A proline set in a loop, with methionines close on either side, marks this site on the target, an RND transporter. The binder is an antibody Fv. Every structure and binding change described here is a computer prediction, with nothing measured.

Target sequence: MKFTHIITLATIASAAFVVNAQTAPASAAEHSAHHPATAAAPQSDGEVRKLDKDQGKVTLRHGPLVNLEMPAMTMVFKAADPKLLDGLKEGDKVKFTAEKVNGAFTVTAIQPAK

Starting design: VH: QVQLQESGPGLVKPSETLSLTCTVSGGSISSSSNHWGWIRQPPGKGLEWIGSIYSGEITNYNPSLKSRVTISVDTSKNQFSLKMNSMTAADTAVYYCARILLKIEKGPKPHSYLYFAYWGQGTLVTVSS VL: QSALTQPPSVSGAPGQRVAISCTGSSANIGAETSPHWYQQLPRTAPKLLIYGSNSRPSGVPDRFSGSQSGTSASLVITGLQPEDEADYFCQSRESWSAYPVFGTGTKVTVL

This is the structural model for those sequences.
Amino acid sequence: MKFTHIITLATIASAAFVVNAQTAPASAAEHSAHHPATAAAPQSDGEVRKLDKDQGKVTLRHGPLVNLEMPAMTMVFKAADPKLLDGLKEGDKVKFTAEKVNGAFTVTAIQPAK
Amino acid sequence: QVQLQESGPGLVKPSETLSLTCTVSGGSISSSSNHWGWIRQPPGKGLEWIGSIYSGEITNYNPSLKSRVTISVDTSKNQFSLKMNSMTAADTAVYYCARILLKIEKGPKPHSYLYFAYWGQGTLVTVSS
Amino acid sequence: QSALTQPPSVSGAPGQRVAISCTGSSANIGAETSPHWYQQLPRTAPKLLIYGSNSRPSGVPDRFSGSQSGTSASLVITGLQPEDEADYFCQSRESWSAYPVFGTGTKVTVL
Repeated sequence: MKFTHIITLATIASAAFVVNAQTAPASAAEHSAHHPATAAAPQSDGEVRKLDKDQGKVTLRHGPLVNLEMPAMTMVFKAADPKLLDGLKEGDKVKFTAEKVNGAFTVTAIQPAK
Repeated sequence: QVQLQESGPGLVKPSETLSLTCTVSGGSISSSSNHWGWIRQPPGKGLEWIGSIYSGEITNYNPSLKSRVTISVDTSKNQFSLKMNSMTAADTAVYYCARILLKIEKGPKPHSYLYFAYWGQGTLVTVSS
Repeated sequence: QSALTQPPSVSGAPGQRVAISCTGSSANIGAETSPHWYQQLPRTAPKLLIYGSNSRPSGVPDRFSGSQSGTSASLVITGLQPEDEADYFCQSRESWSAYPVFGTGTKVTVL
């Protein structure tokens, strides 16, 4: 298991699903390590295709999601906290983590990547 | 290990809706690691992906067919289905259901593979008056 | 969306080597993601033959192998046998998409 995980300020290229990329900068998820469900969610790459800040939803064209065993695709996510979407706009390249929370695909951390 | 079997009508009239079902045996349809797809092949021609359902919920469709295709899952029957509206003679084909596997390969330049690991036998659907 | 390009047919005598190319289209769709290969015997469903760069599922003989360079891939059959007469399809996907793309297909004839 060679996921690495985690992020830096700068950011990056398309990480893979790996976690391997070196990059593993941990994100905010690492600071939540005692949360069983979110502690290991690896960072993924995406592009914002649509944004509904009032309903706390974001449509991402994203790379594969390793922890959810999901291929790259475009789909709608709920934001775990609508404030996570502050400062984003359509077309932004992002680094994010996602989990399935109460049956819903949910972005748990997201930030611009550039 | 997983087996798939298509079922549905072999003859559909023009403008009507095709409805096919794929029954999965030897494994569960419901799982985030199990993904399912529909592919068709007109007689004597190549393969065309119709659409897929990932993690039992998320659908993606071939853009040329998207306006008239719906794929759904019935976990209680261990089945997934294809509906295709407004059939024409050009839709005459053998229709296959398949299991899709995703493999993510780690490394310095990670790759991901999306491939059709298991196929049903196929069912011929003819669109004719 | 464009299909991956394959030669329509190749042929060889028993025991010979044949190669089938698979080239990404000139659009933004390429085969750089390690195309997969399917064998379709007459009147049967396609069967997975090679996945990833050159991984073989259990039961596929080692005379089938794959390789990839850039946006092109190749399936090689060595020691060609009469039962290898079939249609062969490559398949890849667009980057950052769950949208698979099949090649145009190649008929292998054993002479």

Numbering runs sequentially along each chain, without an antibody scheme. Binder residues are labelled heavy or light, and all others are the target's. At the start, that proline, P71, touches heavy Y54, heavy L102, heavy L114 and light A98. Each round tests one or more swaps against the incumbent, the best design so far.

Problem: How do heavy S32->H, heavy Y54->T and heavy E57->H together change affinity for the target?

Solution: They are predicted to lower it, so the starting design stays. In the incumbent, heavy Y54 lies against target P71 and M73, heavy E57 pairs with K100 and touches F105, and heavy S32 grazes E69. The variant cannot be placed reliably, so we can only infer that giving up an aromatic ring and a salt bridge is costly.

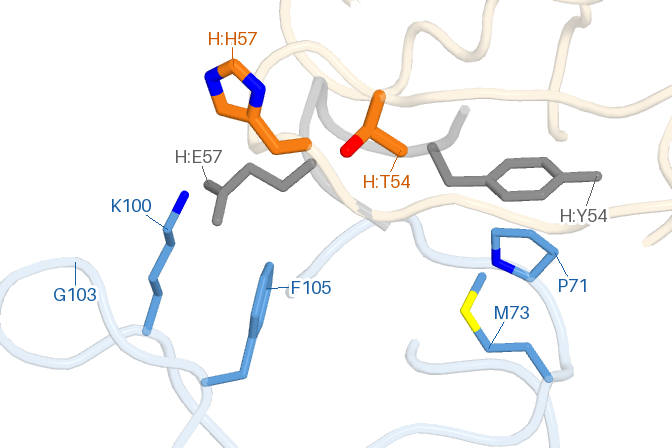
Heavy Y54->T and heavy E57->H are overlaid on the earlier pose, with old side chains gray, new ones orange, and target P71, M73, K100, G103 and F105 blue. Here and below, any dashes link polar atoms that lie close in one sampled model; the description keeps to bonds found in a majority of the models.

Problem: Would a variant with heavy Y54->F and light P57->A outcompete the incumbent?

Solution: Yes, by prediction it would, and both swaps carry forward. The CDR-H2 ring keeps target P71 and M73 and adds M70 as the pose shifts. Shedding the hydroxyl plausibly suits this nonpolar patch. Light position 57, in CDR-L2, makes no lasting contact either way, though its contribution cannot be separated out.

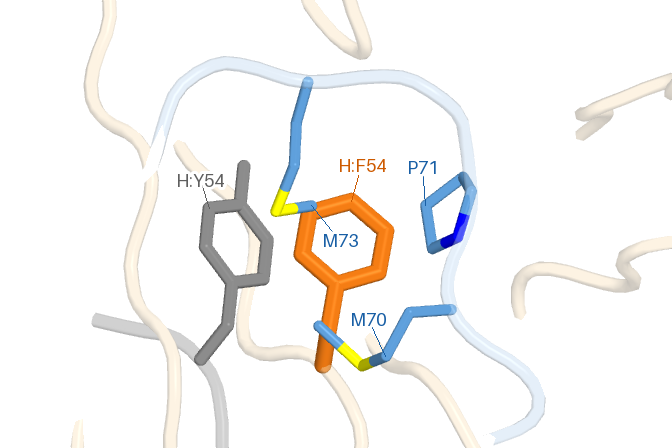
Heavy Y54->F appears beside target M70, P71 and M73.

Problem: True or false: the heavy S55->E variant would outperform the incumbent.

Solution: False, it is predicted to underperform and is set aside. The CDR-H2 serine only brushes target L68 and M70, whereas glutamate rests on M70 and forms a salt bridge with K100. The pose shifts, bringing heavy P110 onto V66, but heavy E57 loses its own bridge to K100. Trading one bridge for another may gain little, although that does not fully explain the decline.

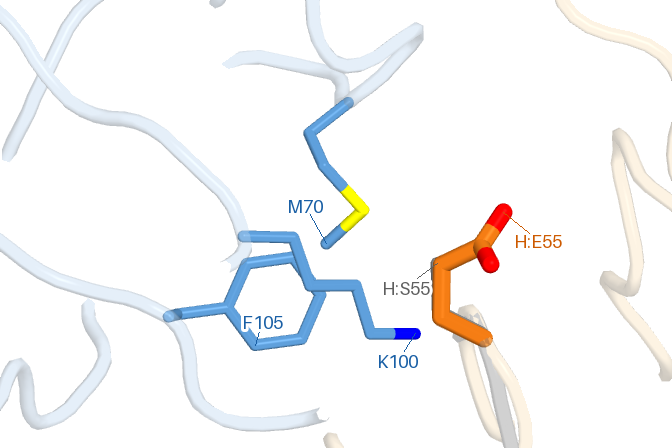
Heavy S55->E is shown with target M70, K100 and F105, the old binder overlaid on the new pose.

Problem: What effect does heavy L114->I have on affinity?

Solution: Modelled affinity increases, giving a new incumbent. Both side chains press against target P71 from CDR-H3, so the contacts alone do not explain the gain. Isoleucine branches closer to the backbone and may fit the proline better in the shifted pose.

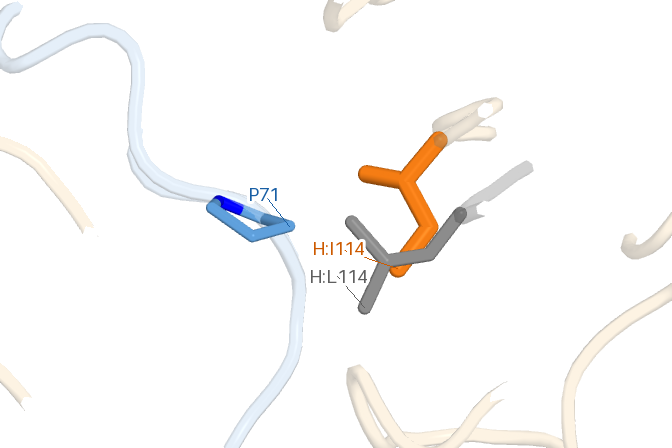
Heavy L114->I appears next to target P71.

Problem: With heavy P110->D and light S58->Y, in which direction does binding move, if any?

Solution: Downward: predicted binding deteriorates, and the incumbent stays. Heavy P110 in CDR-H3 skims target P64, while aspartate makes a salt bridge with R49. Light S58 in CDR-L2 grazes M1, F3 and T4, while tyrosine finds no steady partner. The new bridge comes with a different pose, so it cannot simply be added to the old interface.

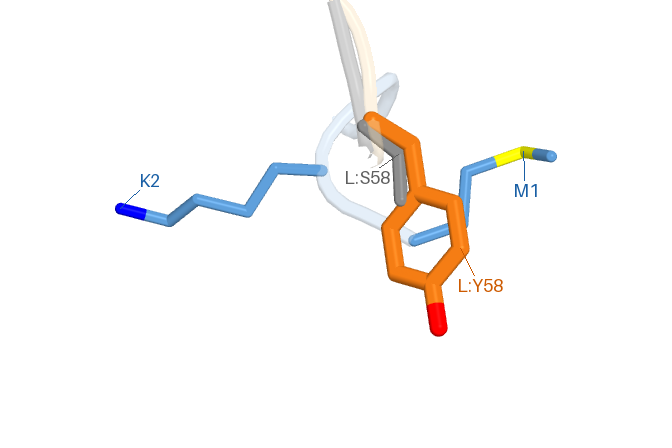
Light S58->Y is shown with target M1 and K2, the old binder overlaid on the new pose.

Problem: Do heavy I58->P, heavy L101->P and light S97->E leave binding unchanged?

Solution: No, computed binding goes down, and none is kept. Heavy I58 covers target M70, M75 and F105, and heavy L101 touches I6. In the variant's different pose, neither proline holds a contact. Light position 97 stays marginal, near A72. Lost hydrophobic packing and proline's backbone restrictions are both plausible causes.

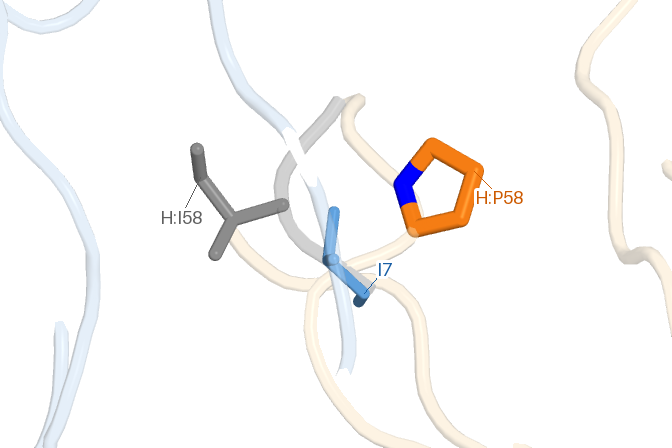
Heavy I58->P is shown with target I7, the old binder overlaid on the new pose.

Problem: How do heavy S55->E, heavy L102->V and light R93->E change affinity?

Solution: They are predicted to raise it greatly, and all three enter the incumbent. Heavy E55 turns the serine's faint contacts into a bridge with target K100 and packing against F105. In CDR-H3, heavy L102 spans E69, M70 and P71, whereas valine touches only P71. Light position 93 gives up a glancing contact with A72.

As the pose shifts, heavy S112 settles on P71 and hydrogen bonds to the A72 backbone, and heavy I58 trades M70 for M73. Heavy H35 loses its hydrogen bond to the E69 backbone, and heavy E57 its bridge to K100. Since heavy S55->E lost on its own earlier, context seems to matter. The smaller valine may let the loop reseat, but this round isolates no swap.

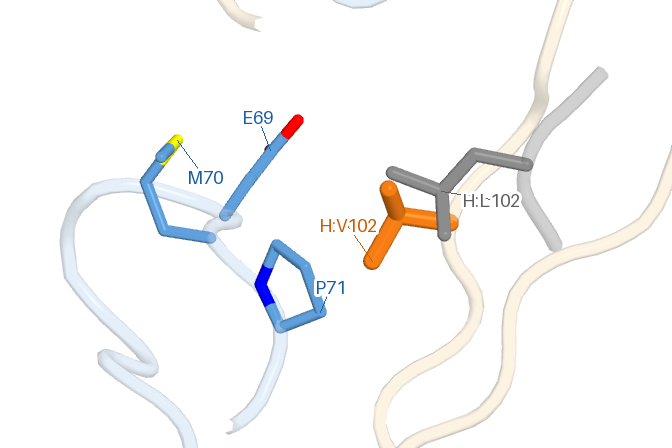
Heavy L102->V appears beside target E69, M70 and P71.

Problem: Would the light A98->T variant outcompete the incumbent?

Solution: No, it is expected to lose, so alanine stays. This CDR-L3 position touches target P71, and threonine reaches M73 too. However, the pose shifts: heavy F54 leaves M70, heavy I58 leaves M73, and light S95 loses its backbone hydrogen bond to R61. The extra bulk seems to gain a contact at the expense of others.

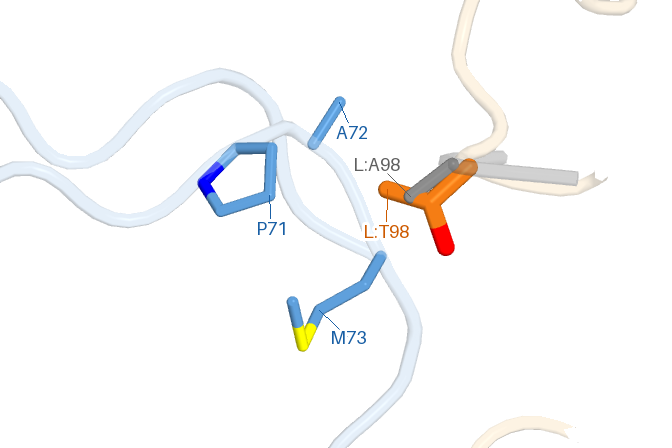
Light A98->T is shown with target P71, A72 and M73, the old binder overlaid on the new pose.

Problem: True or false: a variant with heavy I114->V, heavy Y118->N and light W96->S would outperform the incumbent.

Solution: False, it falls far behind in predicted binding and is dropped. In the incumbent, light W96 spreads across target D45, R61, H62, G63 and A72, heavy I114 meets P71, and heavy Y118 has no steady partner. No reliable pose emerges for the variant. Serine cannot cover a tryptophan's surface, making that swap a likely but unproven culprit.

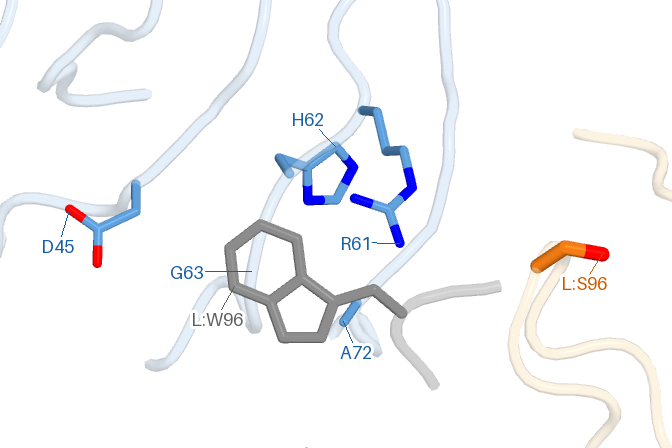
Light W96->S is overlaid on the earlier pose beside target D45, R61, H62, G63 and A72.

Problem: What effect do heavy I114->M and light S95->F have on affinity?

Solution: Computed affinity decreases sharply, and the incumbent holds. Methionine gives up the isoleucine's contact with target P71. Light F95 leans on P64, in place of the serine's backbone hydrogen bond to R61. In the shifted pose, heavy S112 loses P71 and its bond to A72, and light W96 loses D45. Either the longer, flexible methionine or the bulky ring could be unseating these loops.

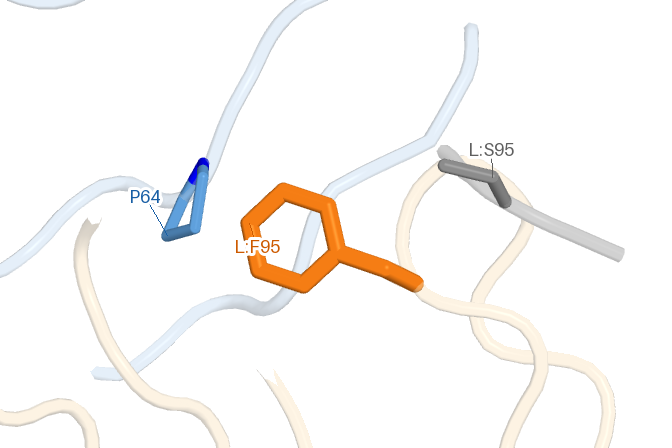
Light S95->F appears next to target P64.

Problem: With heavy S32->I, in which direction does binding move, if any?

Solution: Neither way: predicted binding is about the same, so the incumbent remains. Although the pose shifts, neither side chain at this CDR-H1 position holds onto the target. A hydrophobic group presumably adds little without a surface to bury against.

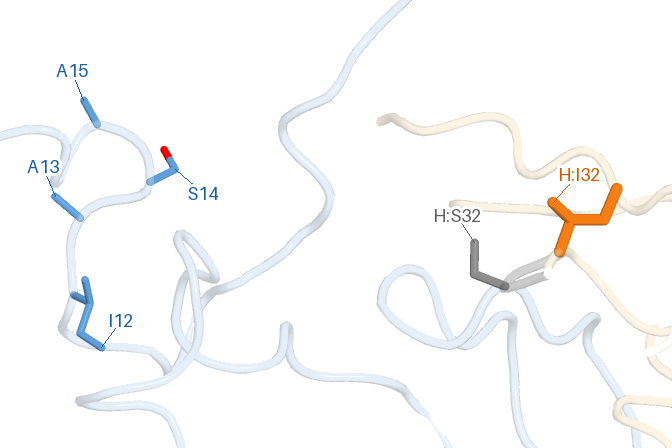
Heavy S32->I is shown with target I12, A13, S14 and A15.

Problem: Do heavy F54->L, heavy Y118->E and light S97->R leave binding unchanged?

Solution: No, modelled binding drops steeply, and the swaps are discarded. Leucine keeps the ring's partners, target M70, P71 and M73. Light position 97 still grazes A72 and M73, and heavy position 118 still lacks a partner. Yet the pose shifts, breaking the heavy E55 bridge to K100 and the light S95 bond to R61. The harm may be indirect, through altered packing or loop shape.

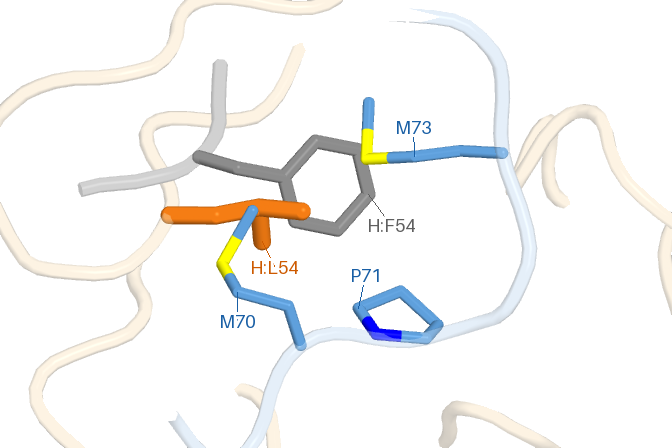
Heavy F54->L appears beside target M70, P71 and M73.

Problem: How do heavy G26->D, heavy F54->V and light S58->L change affinity?

Solution: They are predicted to lower it greatly, so the incumbent stays. In a different pose, valine retains target M70 but loses the ring's contacts with P71 and M73. The other two positions make no lasting contact before or after. Valine may be too short to span the patch, though replacing a glycine could also strain CDR-H1.

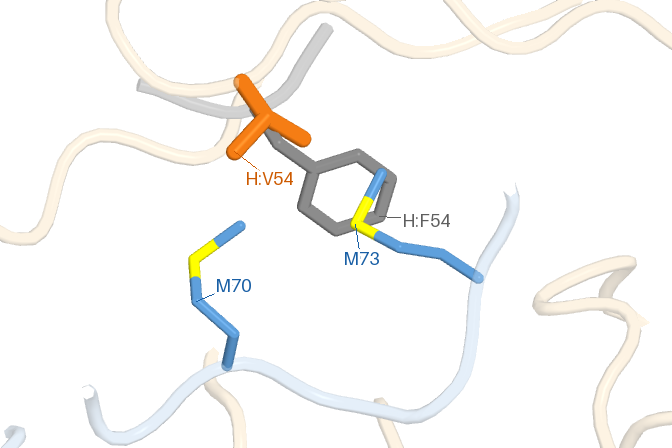
Heavy F54->V is shown with target M70 and M73, the old binder overlaid on the new pose.

Problem: Would the heavy E55->N variant outcompete the incumbent?

Solution: Plausibly not; the predictions look evenly matched, and glutamate stays. Asparagine keeps target F105 but, being neutral, gives up the salt bridge to K100. As the pose shifts, heavy E57 takes that bridge back and heavy I58 regains M70, which may offset the loss.

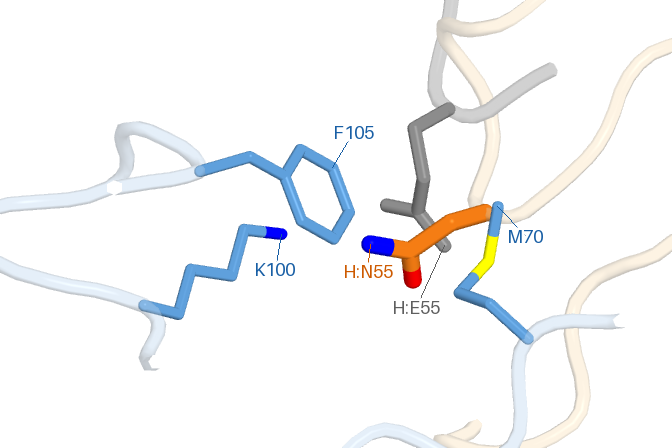
Heavy E55->N appears beside target M70, K100 and F105.

Problem: True or false: a variant with heavy E55->Y, heavy I104->L and heavy Y118->E would outperform the incumbent.

Solution: False, it is expected to bind far less well and is rejected. Tyrosine keeps target F105 and exchanges the K100 bridge for contact with M70 and a hydrogen bond to the E69 backbone. Heavy position 104 in CDR-H3 retains P64, V66 and E69, but the overall pose differs. Heavy position 118 again has no steady contact, yet every variant altering it fares much worse. Its tyrosine might support CDR-H3, though it is never swapped alone.

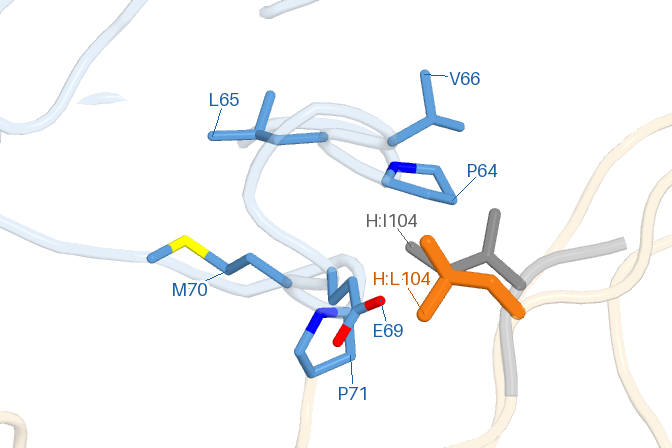
Heavy I104->L is shown with target P64, L65, V66, E69, M70 and P71.

Problem: What effect do heavy S31->D, heavy P110->S and heavy S112->W have on affinity?

Solution: Predicted affinity decreases greatly, and the incumbent stands. Heavy position 31 remains without a partner, while heavy position 110 goes from skimming target P64 to resting on it. Heavy W112 keeps P64 and P71 and touches A72, but lacks the serine's hydrogen bond to that backbone. With the shift in pose, heavy I58 gains M70 and light S95 loses its bond to R61. Added packing apparently fails to repay the lost hydrogen bonds.

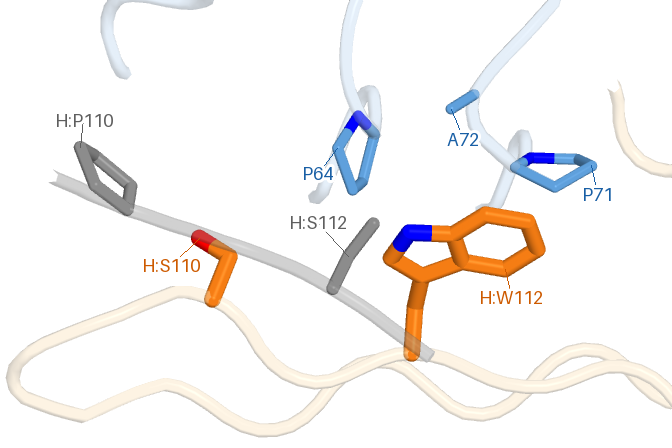
Heavy S112->W and heavy P110->S appear beside target P64, P71 and A72.

The best design overall comes from the seventh round. It carries heavy Y54->F, heavy S55->E, heavy L102->V, heavy L114->I, light P57->A and light R93->E. Its interface is modelled with confidence, and it is predicted to bind far better than the start.

Final design: VH: QVQLQESGPGLVKPSETLSLTCTVSGGSISSSSNHWGWIRQPPGKGLEWIGSIFEGEITNYNPSLKSRVTISVDTSKNQFSLKMNSMTAADTAVYYCARILVKIEKGPKPHSYIYFAYWGQGTLVTVSS VL: QSALTQPPSVSGAPGQRVAISCTGSSANIGAETSPHWYQQLPRTAPKLLIYGSNSRASGVPDRFSGSQSGTSASLVITGLQPEDEADYFCQSEESWSAYPVFGTGTKVTVL

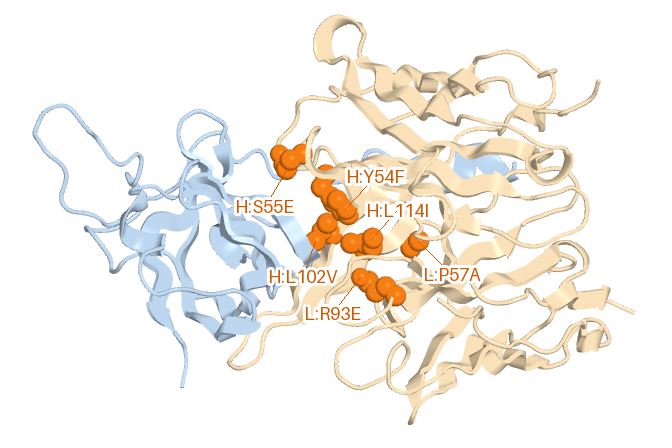
The whole final complex shows the target in pale blue and the binder in pale orange, with side chains that differ from the start as orange spheres.

What does this target want from a binder? The predictions favor a close, mostly nonpolar fit around target P71: phenylalanine at heavy 54, reaching M70 and M73 too, valine at heavy 102, isoleucine at heavy 114, and a small alanine at light 98. Only the last two preferences rest on single swaps. They also favor keeping the hydrogen bonds from heavy S112 to the A72 backbone and from the light S95 backbone to R61.

Farther out, the favored design lays the broad ring of light W96 over D45, R61 and H62, with aliphatic heavy I58 on M73, M75 and F105 and heavy I104 on P64 and V66. One acidic partner for K100 seems enough, from either heavy 55 or heavy 57. Mostly on the evidence of combined swaps, the predictions argue against shrinking heavy F54 or light W96, placing proline at heavy 58 or heavy 101, replacing heavy Y118, and adding bulk at light 95, light 98 or heavy 112.